One glutamate in a basic neighborhood

The target's sequence contains exactly one acidic residue, a glutamate, and it sits at the edge of the surface a binder is asked to cover here. Around it are histidines, arginines, threonines and a few greasy side chains. The target is a winged helix-turn-helix domain-containing protein from an unclassified Streptomyces, a fold often found in DNA-binding proteins. The binder is an 87-residue minibinder made of helices. All structures and outcomes below are computed by a structure prediction model, and none has been confirmed by experiment.

Target sequence: MGRTRAAVLHAIATHPGCNTAELAAVLGIGPSGASQHATVLRQAGLVTTLRHRNSAVHTPTSTGLSLLMLHN

Starting binder sequence: MEEAVKEAIKIMDEIMKFLKEKGAPKELRGLERLKEIFVDNEKDPKVLSTLIRAAEGFAKLFAPKYEEYSKLFKKLAKVLEKLKKLQ

In silico complex, binder last:
Amino acid sequence: MGRTRAAVLHAIATHPGCNTAELAAVLGIGPSGASQHATVLRQAGLVTTLRHRNSAVHTPTSTGLSLLMLHN
Amino acid sequence: MEEAVKEAIKIMDEIMKFLKEKGAPKELRGLERLKEIFVDNEKDPKVLSTLIRAAEGFAKLFAPKYEEYSKLFKKLAKVLEKLKKLQ
């Protein structure tokens, strides 16, 4: 897993229930960049996304968290 | 069934209290959002499975440093599993 993907996954894991705008703010990037990163992690099975009141809300999967523990 | 829902809410409120004490407003808002998702979707097994995985993962992430916090997430995961089985 690349350093950028690891940083994004860590941000999601340490900010439970974050939406895409909050993820962007934590990472210091634009919303479209945060959305692209979240999509890549979701497609890799490392993040799951819930729909709540018209917002996408991100949470890590157990696989994603296990990978973070291996790289720490 | 209704008792398990109340217990899950109580545990989430305990986690939010801990986050308030730590001065972690972004994490607190995220937990508030997860609680809203649970309340709105407590009968949806896909949502419950997602919340269970998140709670288990957070327990692993925080266990070395924040044992009380980690224990709350483990307890939450167990209560959510019980609720899912009752559905």
């Amino acid at each position: 897993m690349g350093r950028t993907r690891a940083a994004v996954l860590h941000a999601i894991a340490t900010h439970p229930g974050c939406n895409t705008a909050e993820l962007a703010a934590v990472l210091g990037i634009g919303p479209s960049g945060a959305s692209q990163h979240a999509t890549v992690l979701r497609q890799a099975g490392l993040v799951t996304t819930l729909r709540h009141r018209n917002s996408a809300v991100h949470t890590p999967t157990s696989t994603g968290l296990s990978l973070l523990m291996l790289h720490n | 069934m209704e008792e398990a829902v109340k217990e899950a809410i109580k545990i989430m409120d305990e986690i939010m209290k801990f986050l308030k004490e730590k001065g972690a407003p972004k994490e607190l808002r995220g937990l508030e959002r997860l609680k809203e998702i649970f309340v709105d979707n407590e009968k949806d097994p896909k949502v419950l499975s997602t919340l269970i995985r998140a709670a288990e993962g957070f327990a692993k992430l925080f266990a070395p440093k924040y044992e009380e916090y980690s224990k709350l997430f483990k307890k939450l995961a167990k209560v959510l599993e019980k609720l899912k089985k009752l559905q």

In the starting model, binder helix 2 does most of the polar work. Its R33 forms a salt bridge with the target's glutamate, E22, and a hydrogen bond to the backbone of target G17. Binder E36 pairs with target H52 and R53, while D40 also reaches R53. Binder I37 packs against target L50, H52 and V57. On helix 3, F58 and L61 cover a greasy patch that includes target A13, P16 and M69. Each round below changes the best design so far.

Round 1 tests G30W, on helix 2. Predicted binding is far weaker, and the starting design stays in place. G30 makes only slight contact with target P16 and G17. With tryptophan there, the model no longer settles on a reliable docked arrangement, so the new contacts can't be read. A likely reason is size: glycine has no side chain, and the large ring system may not fit where the two proteins run close together.

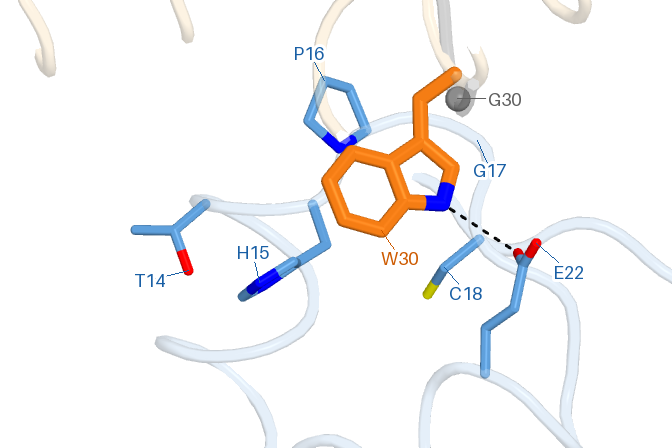
Close-up of G30W near target P16, G17 and E22, with the old side chain in gray, the new one in orange and the target's residues in blue. Only one of the repeated predictions is pictured each time, with dashes for its possible hydrogen bonds; the text counts only contacts that most of the models share.

Round 2 pairs K26E with E36F, both on helix 2. The pair comes out behind in the prediction and is not kept. E36 had a hydrogen bond to target H52 and a salt bridge with target R53; F36 keeps only the packing on H52. At the other position, K26 brushed target H15 and V26, and E26 now lightly touches E22, another acid. The lost polar partners of E36 probably matter, but the round can't separate the two mutations.

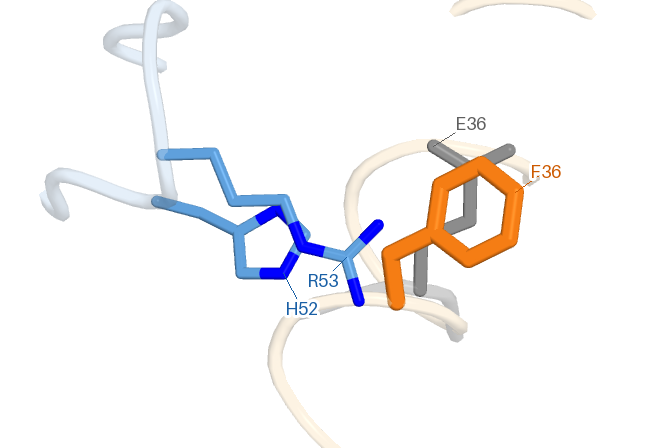
Close-up of E36F with target H52 and R53.

Round 3 combines K60M on helix 3 with E67P on helix 4. This design ranks higher, a plain gain, and becomes the best design so far. K60 only skimmed target M69, whereas M60 packs against it. Residue 67 has no steady contact with the target before or after. The visible gain is therefore at position 60, where a flexible, greasy side chain plausibly suits a greasy neighbor better than a charged one does. Without either mutation tested alone, the credit stays shared.

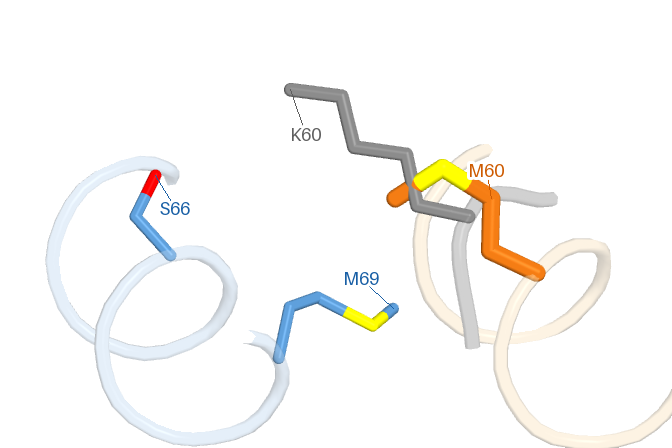
Close-up of K60M with target S66 and M69.

Round 4 brings I37F on helix 2 and L61W on helix 3. The calculation strongly disfavors the pair, and the round 3 design carries on. I37 had packed on target L50, H52 and V57, and L61 on target A13. Neither replacement ends up in a dependable pose. Both new side chains are larger and aromatic, so crowding is a reasonable guess, though the round doesn't show which one does the harm.

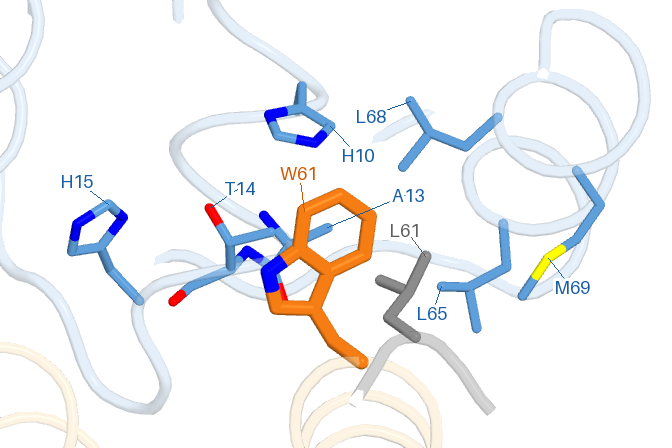
Close-up of L61W, laid onto the earlier design's pose, with target A13, L65 and M69 among the residues drawn.

Round 5 is R33L, in the middle of helix 2. It is expected to reduce affinity severely, and it is dropped. In the best design so far, R33 bonds to the backbone of target G17, forms the salt bridge with E22, and packs on N19 and V57. With leucine, the predicted complex loses its definition. Leucine can be greasy against V57, but it has no charge to offer E22, which is the likeliest problem.

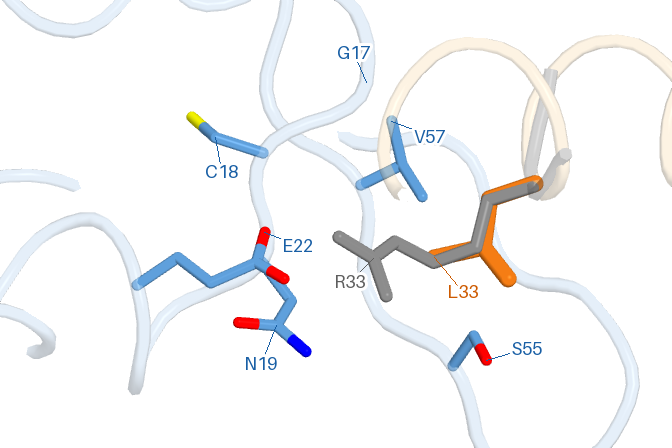
Close-up of R33L, laid onto the earlier design's pose, with target G17, N19, E22 and V57 among the residues drawn.

Round 6 is D40Q, also on helix 2. The prediction hardly moves, and the existing design is retained. D40 held a salt bridge with target R53; Q40 has no charge and finds no steady partner. Since losing that contact costs almost nothing, the salt bridge probably contributed little to the predicted binding.

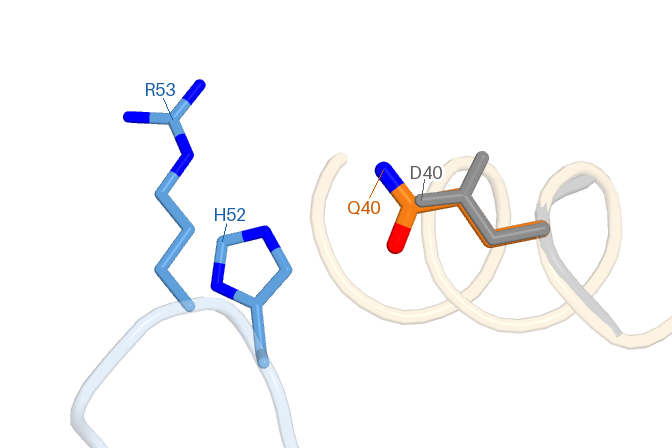
Close-up of D40Q with target H52 and R53.

Round 7 returns to position 33 with R33Q. It ranks far lower, so arginine stays. Glutamine is polar and can form hydrogen bonds, yet the model again fails to place the binder with confidence. The contacts to target G17, N19, E22 and V57 can no longer be relied on. Polarity alone does not seem to replace the positive charge beside E22.

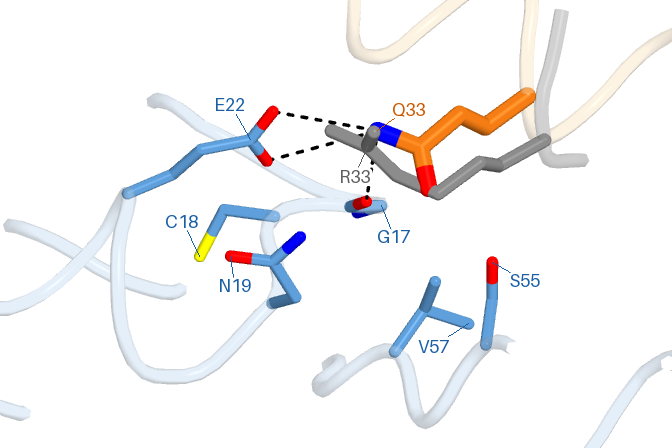
Close-up of R33Q with target G17, N19, E22 and V57 among the residues drawn.

Round 8 is R29W, one turn before R33 on helix 2. Predicted binding is weaker, and the mutation is not carried forward. On its own, W29 looks productive: R29 only grazed E22, while the tryptophan packs on target H15, C18 and E22. But the binder shifts. R33 gives up its packing on N19 and V57 in exchange for packing on G17, and L34 lets go of G17. Elsewhere, T50 gains target T59 and F58 gains T14. The bulky ring may be winning its contacts at its neighbors' expense.

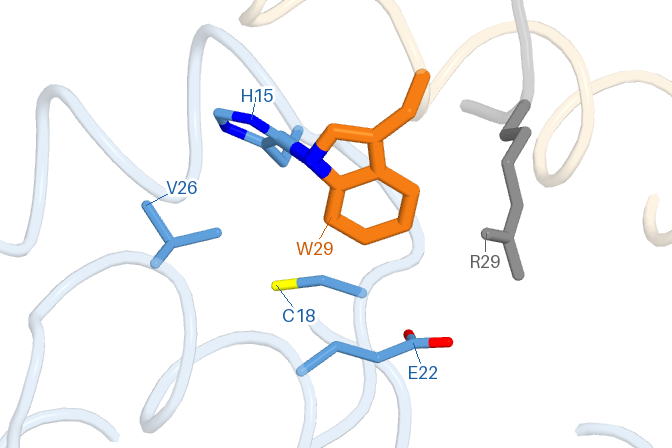
Close-up of R29W with target H15, C18, E22 and V26, with the old binder laid onto the new pose.

Round 9 is R53K, on helix 3 of the binder. Predicted binding is far stronger, and this becomes the best design so far. The binder's R53 had only light contact with target S62 and L65; K53 packs on target T48. The whole pose moves with it. K26 now packs on H15, T50 on T48 and L51 on L50, while R33 loses N19 and L34 loses P16 and G17. Because lysine keeps arginine's positive charge, the gain more likely comes from the new arrangement than from a change in charge.

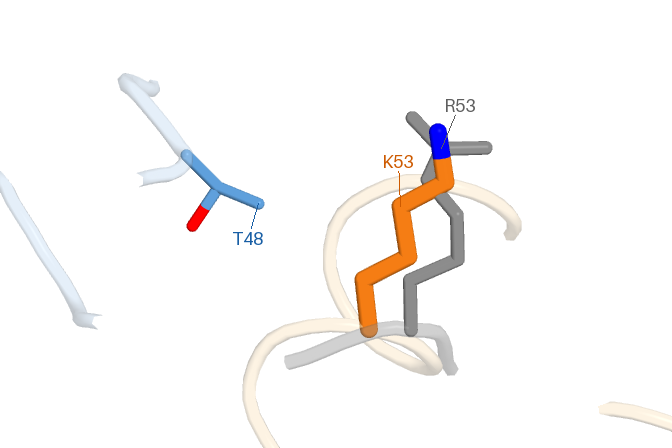
Close-up of R53K with target T48, with the old binder laid onto the new pose.

Round 10 joins I37S on helix 2 with T50E on helix 3. The result falls far behind, and the round 9 design stands. I37 had packed on target L50 and H52; S37 instead hydrogen-bonds to the backbone of target R51. T50 had packed on T48 and L50, and E50 forms a hydrogen bond with T48. A54 picks up packing on L50, but E36 no longer packs on H52. New hydrogen bonds at both positions don't rescue the design, perhaps because greasy contact was lost.

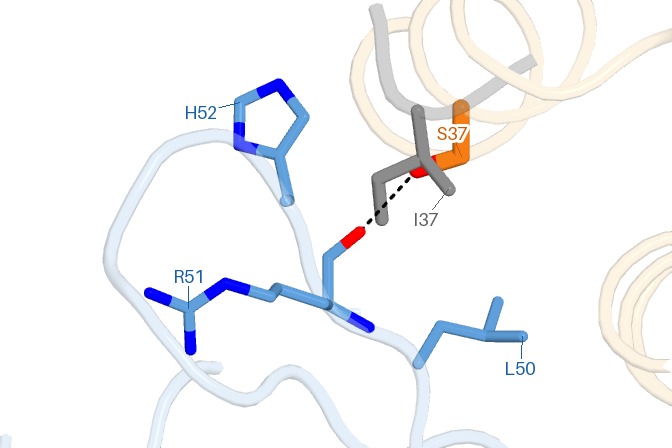
Close-up of I37S from the I37S and T50E pair, with target L50, R51 and H52.

Round 11 tries I37S alone. It too is strongly disfavored by the calculation, and isoleucine remains. S37 makes the same hydrogen bond to the backbone of target R51, and E36 and D40 both engage target R53. Against that, E36 loses its packing on H52, and T50 and K53 lose theirs on T48. This isolates the serine: it is enough to cause a large predicted loss without T50E. A small polar side chain is probably a poor substitute for isoleucine beside L50.

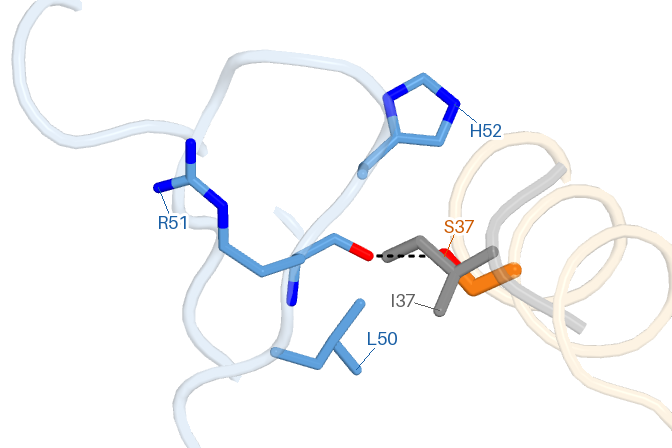
Close-up of I37S as a single mutation, with target L50, R51 and H52.

Round 12 pairs K26S on helix 2 with K65N on helix 3. Affinity is expected to drop sharply, and neither mutation is kept. K26 had packed on target H15, but the shorter S26 only brushes E22. Position 65 has no steady target contact either way. The pose shifts: L34 regains P16 and G17 and F58 gains A13, while T50 and K53 lose T48 and L51 loses L50. Losing lysine's reach may contribute, but the pair leaves the cause open.

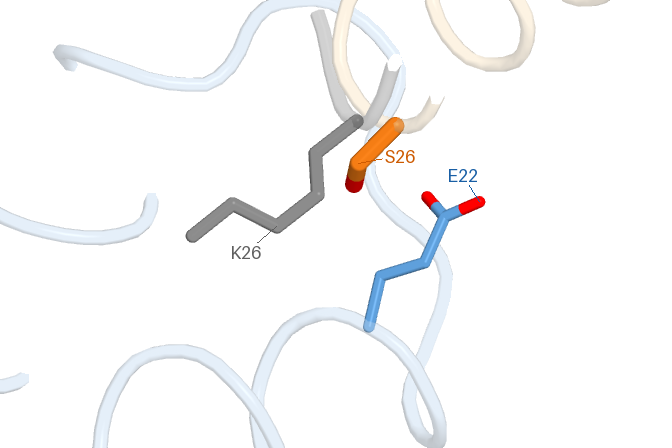
Close-up of K26S with target E22, with the old binder laid onto the new pose.

Round 13 is E56L, on helix 3. It comes out far behind in the prediction, and E56 is retained. The direct change is small, from a light touch on target S62 to a light touch on L65. The larger change is elsewhere: as the pose shifts, E36 loses both its hydrogen bond and its packing on H52, and L51 loses L50. L34 gains G17. The damage seems to come through that shift, though the contacts don't show why this leucine sets it off.

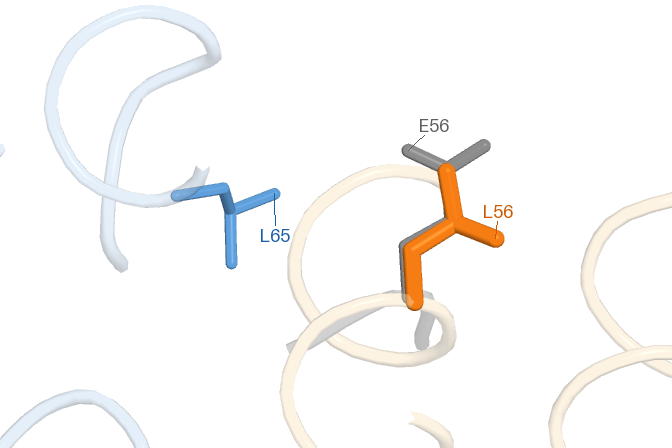
Close-up of E56L with target L65, with the old binder laid onto the new pose.

Round 14 puts valine at position 33, R33V. Predicted binding is much weaker, and arginine keeps its place. In the current best design, R33 bonds to the backbone of G17, pairs with E22, and packs on H52 and V57. V33 leaves the model without a trustworthy pose. Valine is both short and uncharged, so it cannot supply a salt bridge to E22.

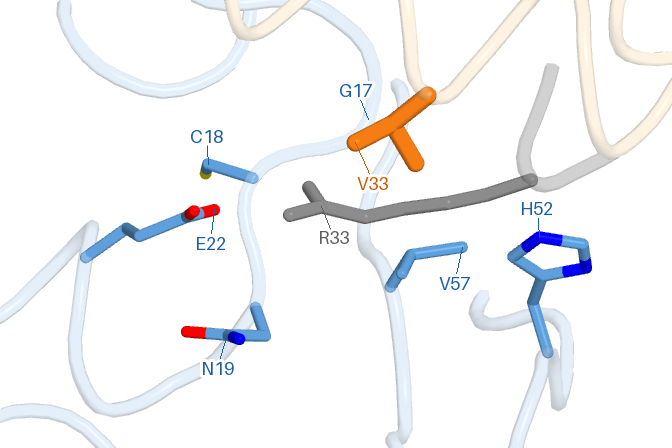
Close-up of R33V with target G17, E22, H52 and V57 among the residues drawn.

Round 15 is R33N. It ranks far lower as well, and the design is unchanged. This variant is informative because much of the local contact survives: N33 still hydrogen-bonds to the backbone of G17 and to E22, and still packs on V57. What it lacks is the charge, and so the salt bridge. Further away, D40 gains target R53 and L61 gains A13, while E36 loses its packing on H52, K53 loses T48 and M60 loses S66. Hydrogen bonding to E22 appears to be no match for a charged pair.

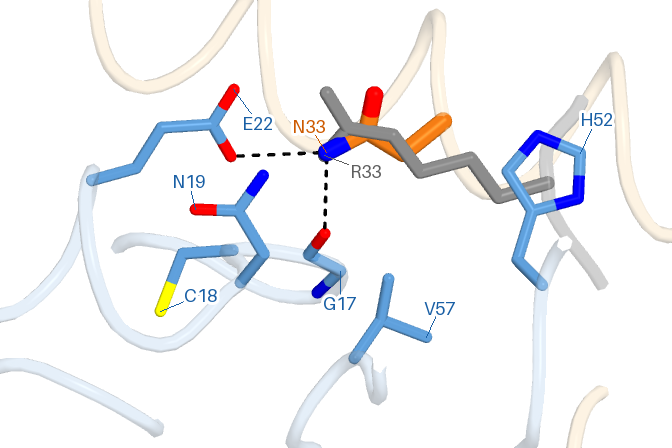
Close-up of R33N with target G17, E22, H52 and V57 among the residues drawn.

Round 16 combines F62M and K65N, both on helix 3. The calculation disfavors the pair by a wide margin, and it goes no further. F62 had no steady target contact, while M62 packs on target T14. Position 65 stays out of contact. The pose shifts, giving L34 contact with P16 and G17 and D40 contact with H52. In return, K26 loses H15, E36 loses its hydrogen bond to H52, and L51 loses L50. One added contact likely doesn't repay those losses, and which mutation drives them is unclear.

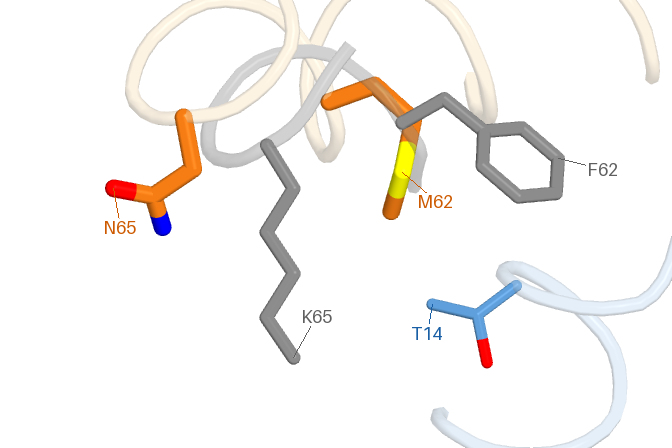
Close-up of F62M and K65N with target T14, with the old binder laid onto the new pose.

Round 17 pairs R33Q with L34A, neighbors on helix 2. Predicted binding is again far weaker, and the pair is rejected. R33 carries the contacts described above, while L34 only lightly touches target L50, V57 and T59. Neither replacement is placed reliably. R33Q was already heavily disfavored alone in an earlier background, so the missing charge is a likely contributor; the effect of L34A can't be isolated.

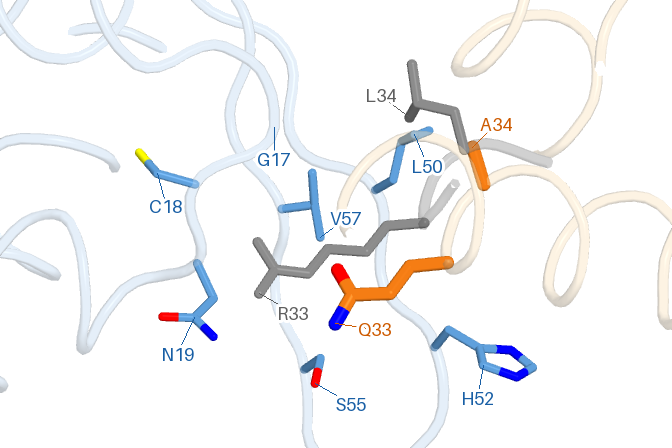
Close-up of R33Q and L34A with target G17, E22, L50 and V57 among the residues drawn.

The overall best is the round 9 design, which carries K60M, E67P and R53K. Its predicted binding is far stronger than the starting design's, and its modelled interface is confident.

Final binder sequence: MEEAVKEAIKIMDEIMKFLKEKGAPKELRGLERLKEIFVDNEKDPKVLSTLIKAAEGFAMLFAPKYPEYSKLFKKLAKVLEKLKKLQ

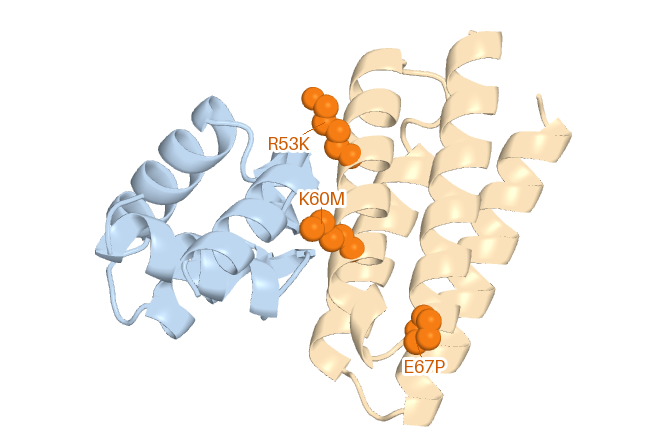
The whole final complex, with the target in pale blue, the binder in pale orange and the side chains that differ from the start shown as orange spheres.

What does this target want from a binder? Above all, the predictions favor a positive charge facing E22. Arginine at binder position 33 provides it while also reaching the backbone of G17, and leucine, glutamine, valine and asparagine all fare far worse there. Next to it, position 37 favors a greasy side chain of isoleucine's size against L50 and H52. Serine is clearly disfavored, and phenylalanine is doubtful, having been tried only alongside L61W.

Position 36 seems to suit an acid that can pair with H52, and position 26 a lysine that can pack on H15, though both were tested only in pairs. On helix 3, lysine at 53 packs on T48, and methionine at 60 covers S62, L65, S66 and M69. The lysine's benefit is isolated; the methionine's is shared with E67P.

The predictions also advise against bulk at position 30, and against judging a mutation by its own contacts alone. W29 gained local packing and still ranked lower, while E56L barely changed its own contacts and ranked far lower. By contrast, the salt bridge from D40 to target R53 appears dispensable. On this surface, the predictions favor protecting the arrangement around E22, L50 and H52 before reaching for extra contacts.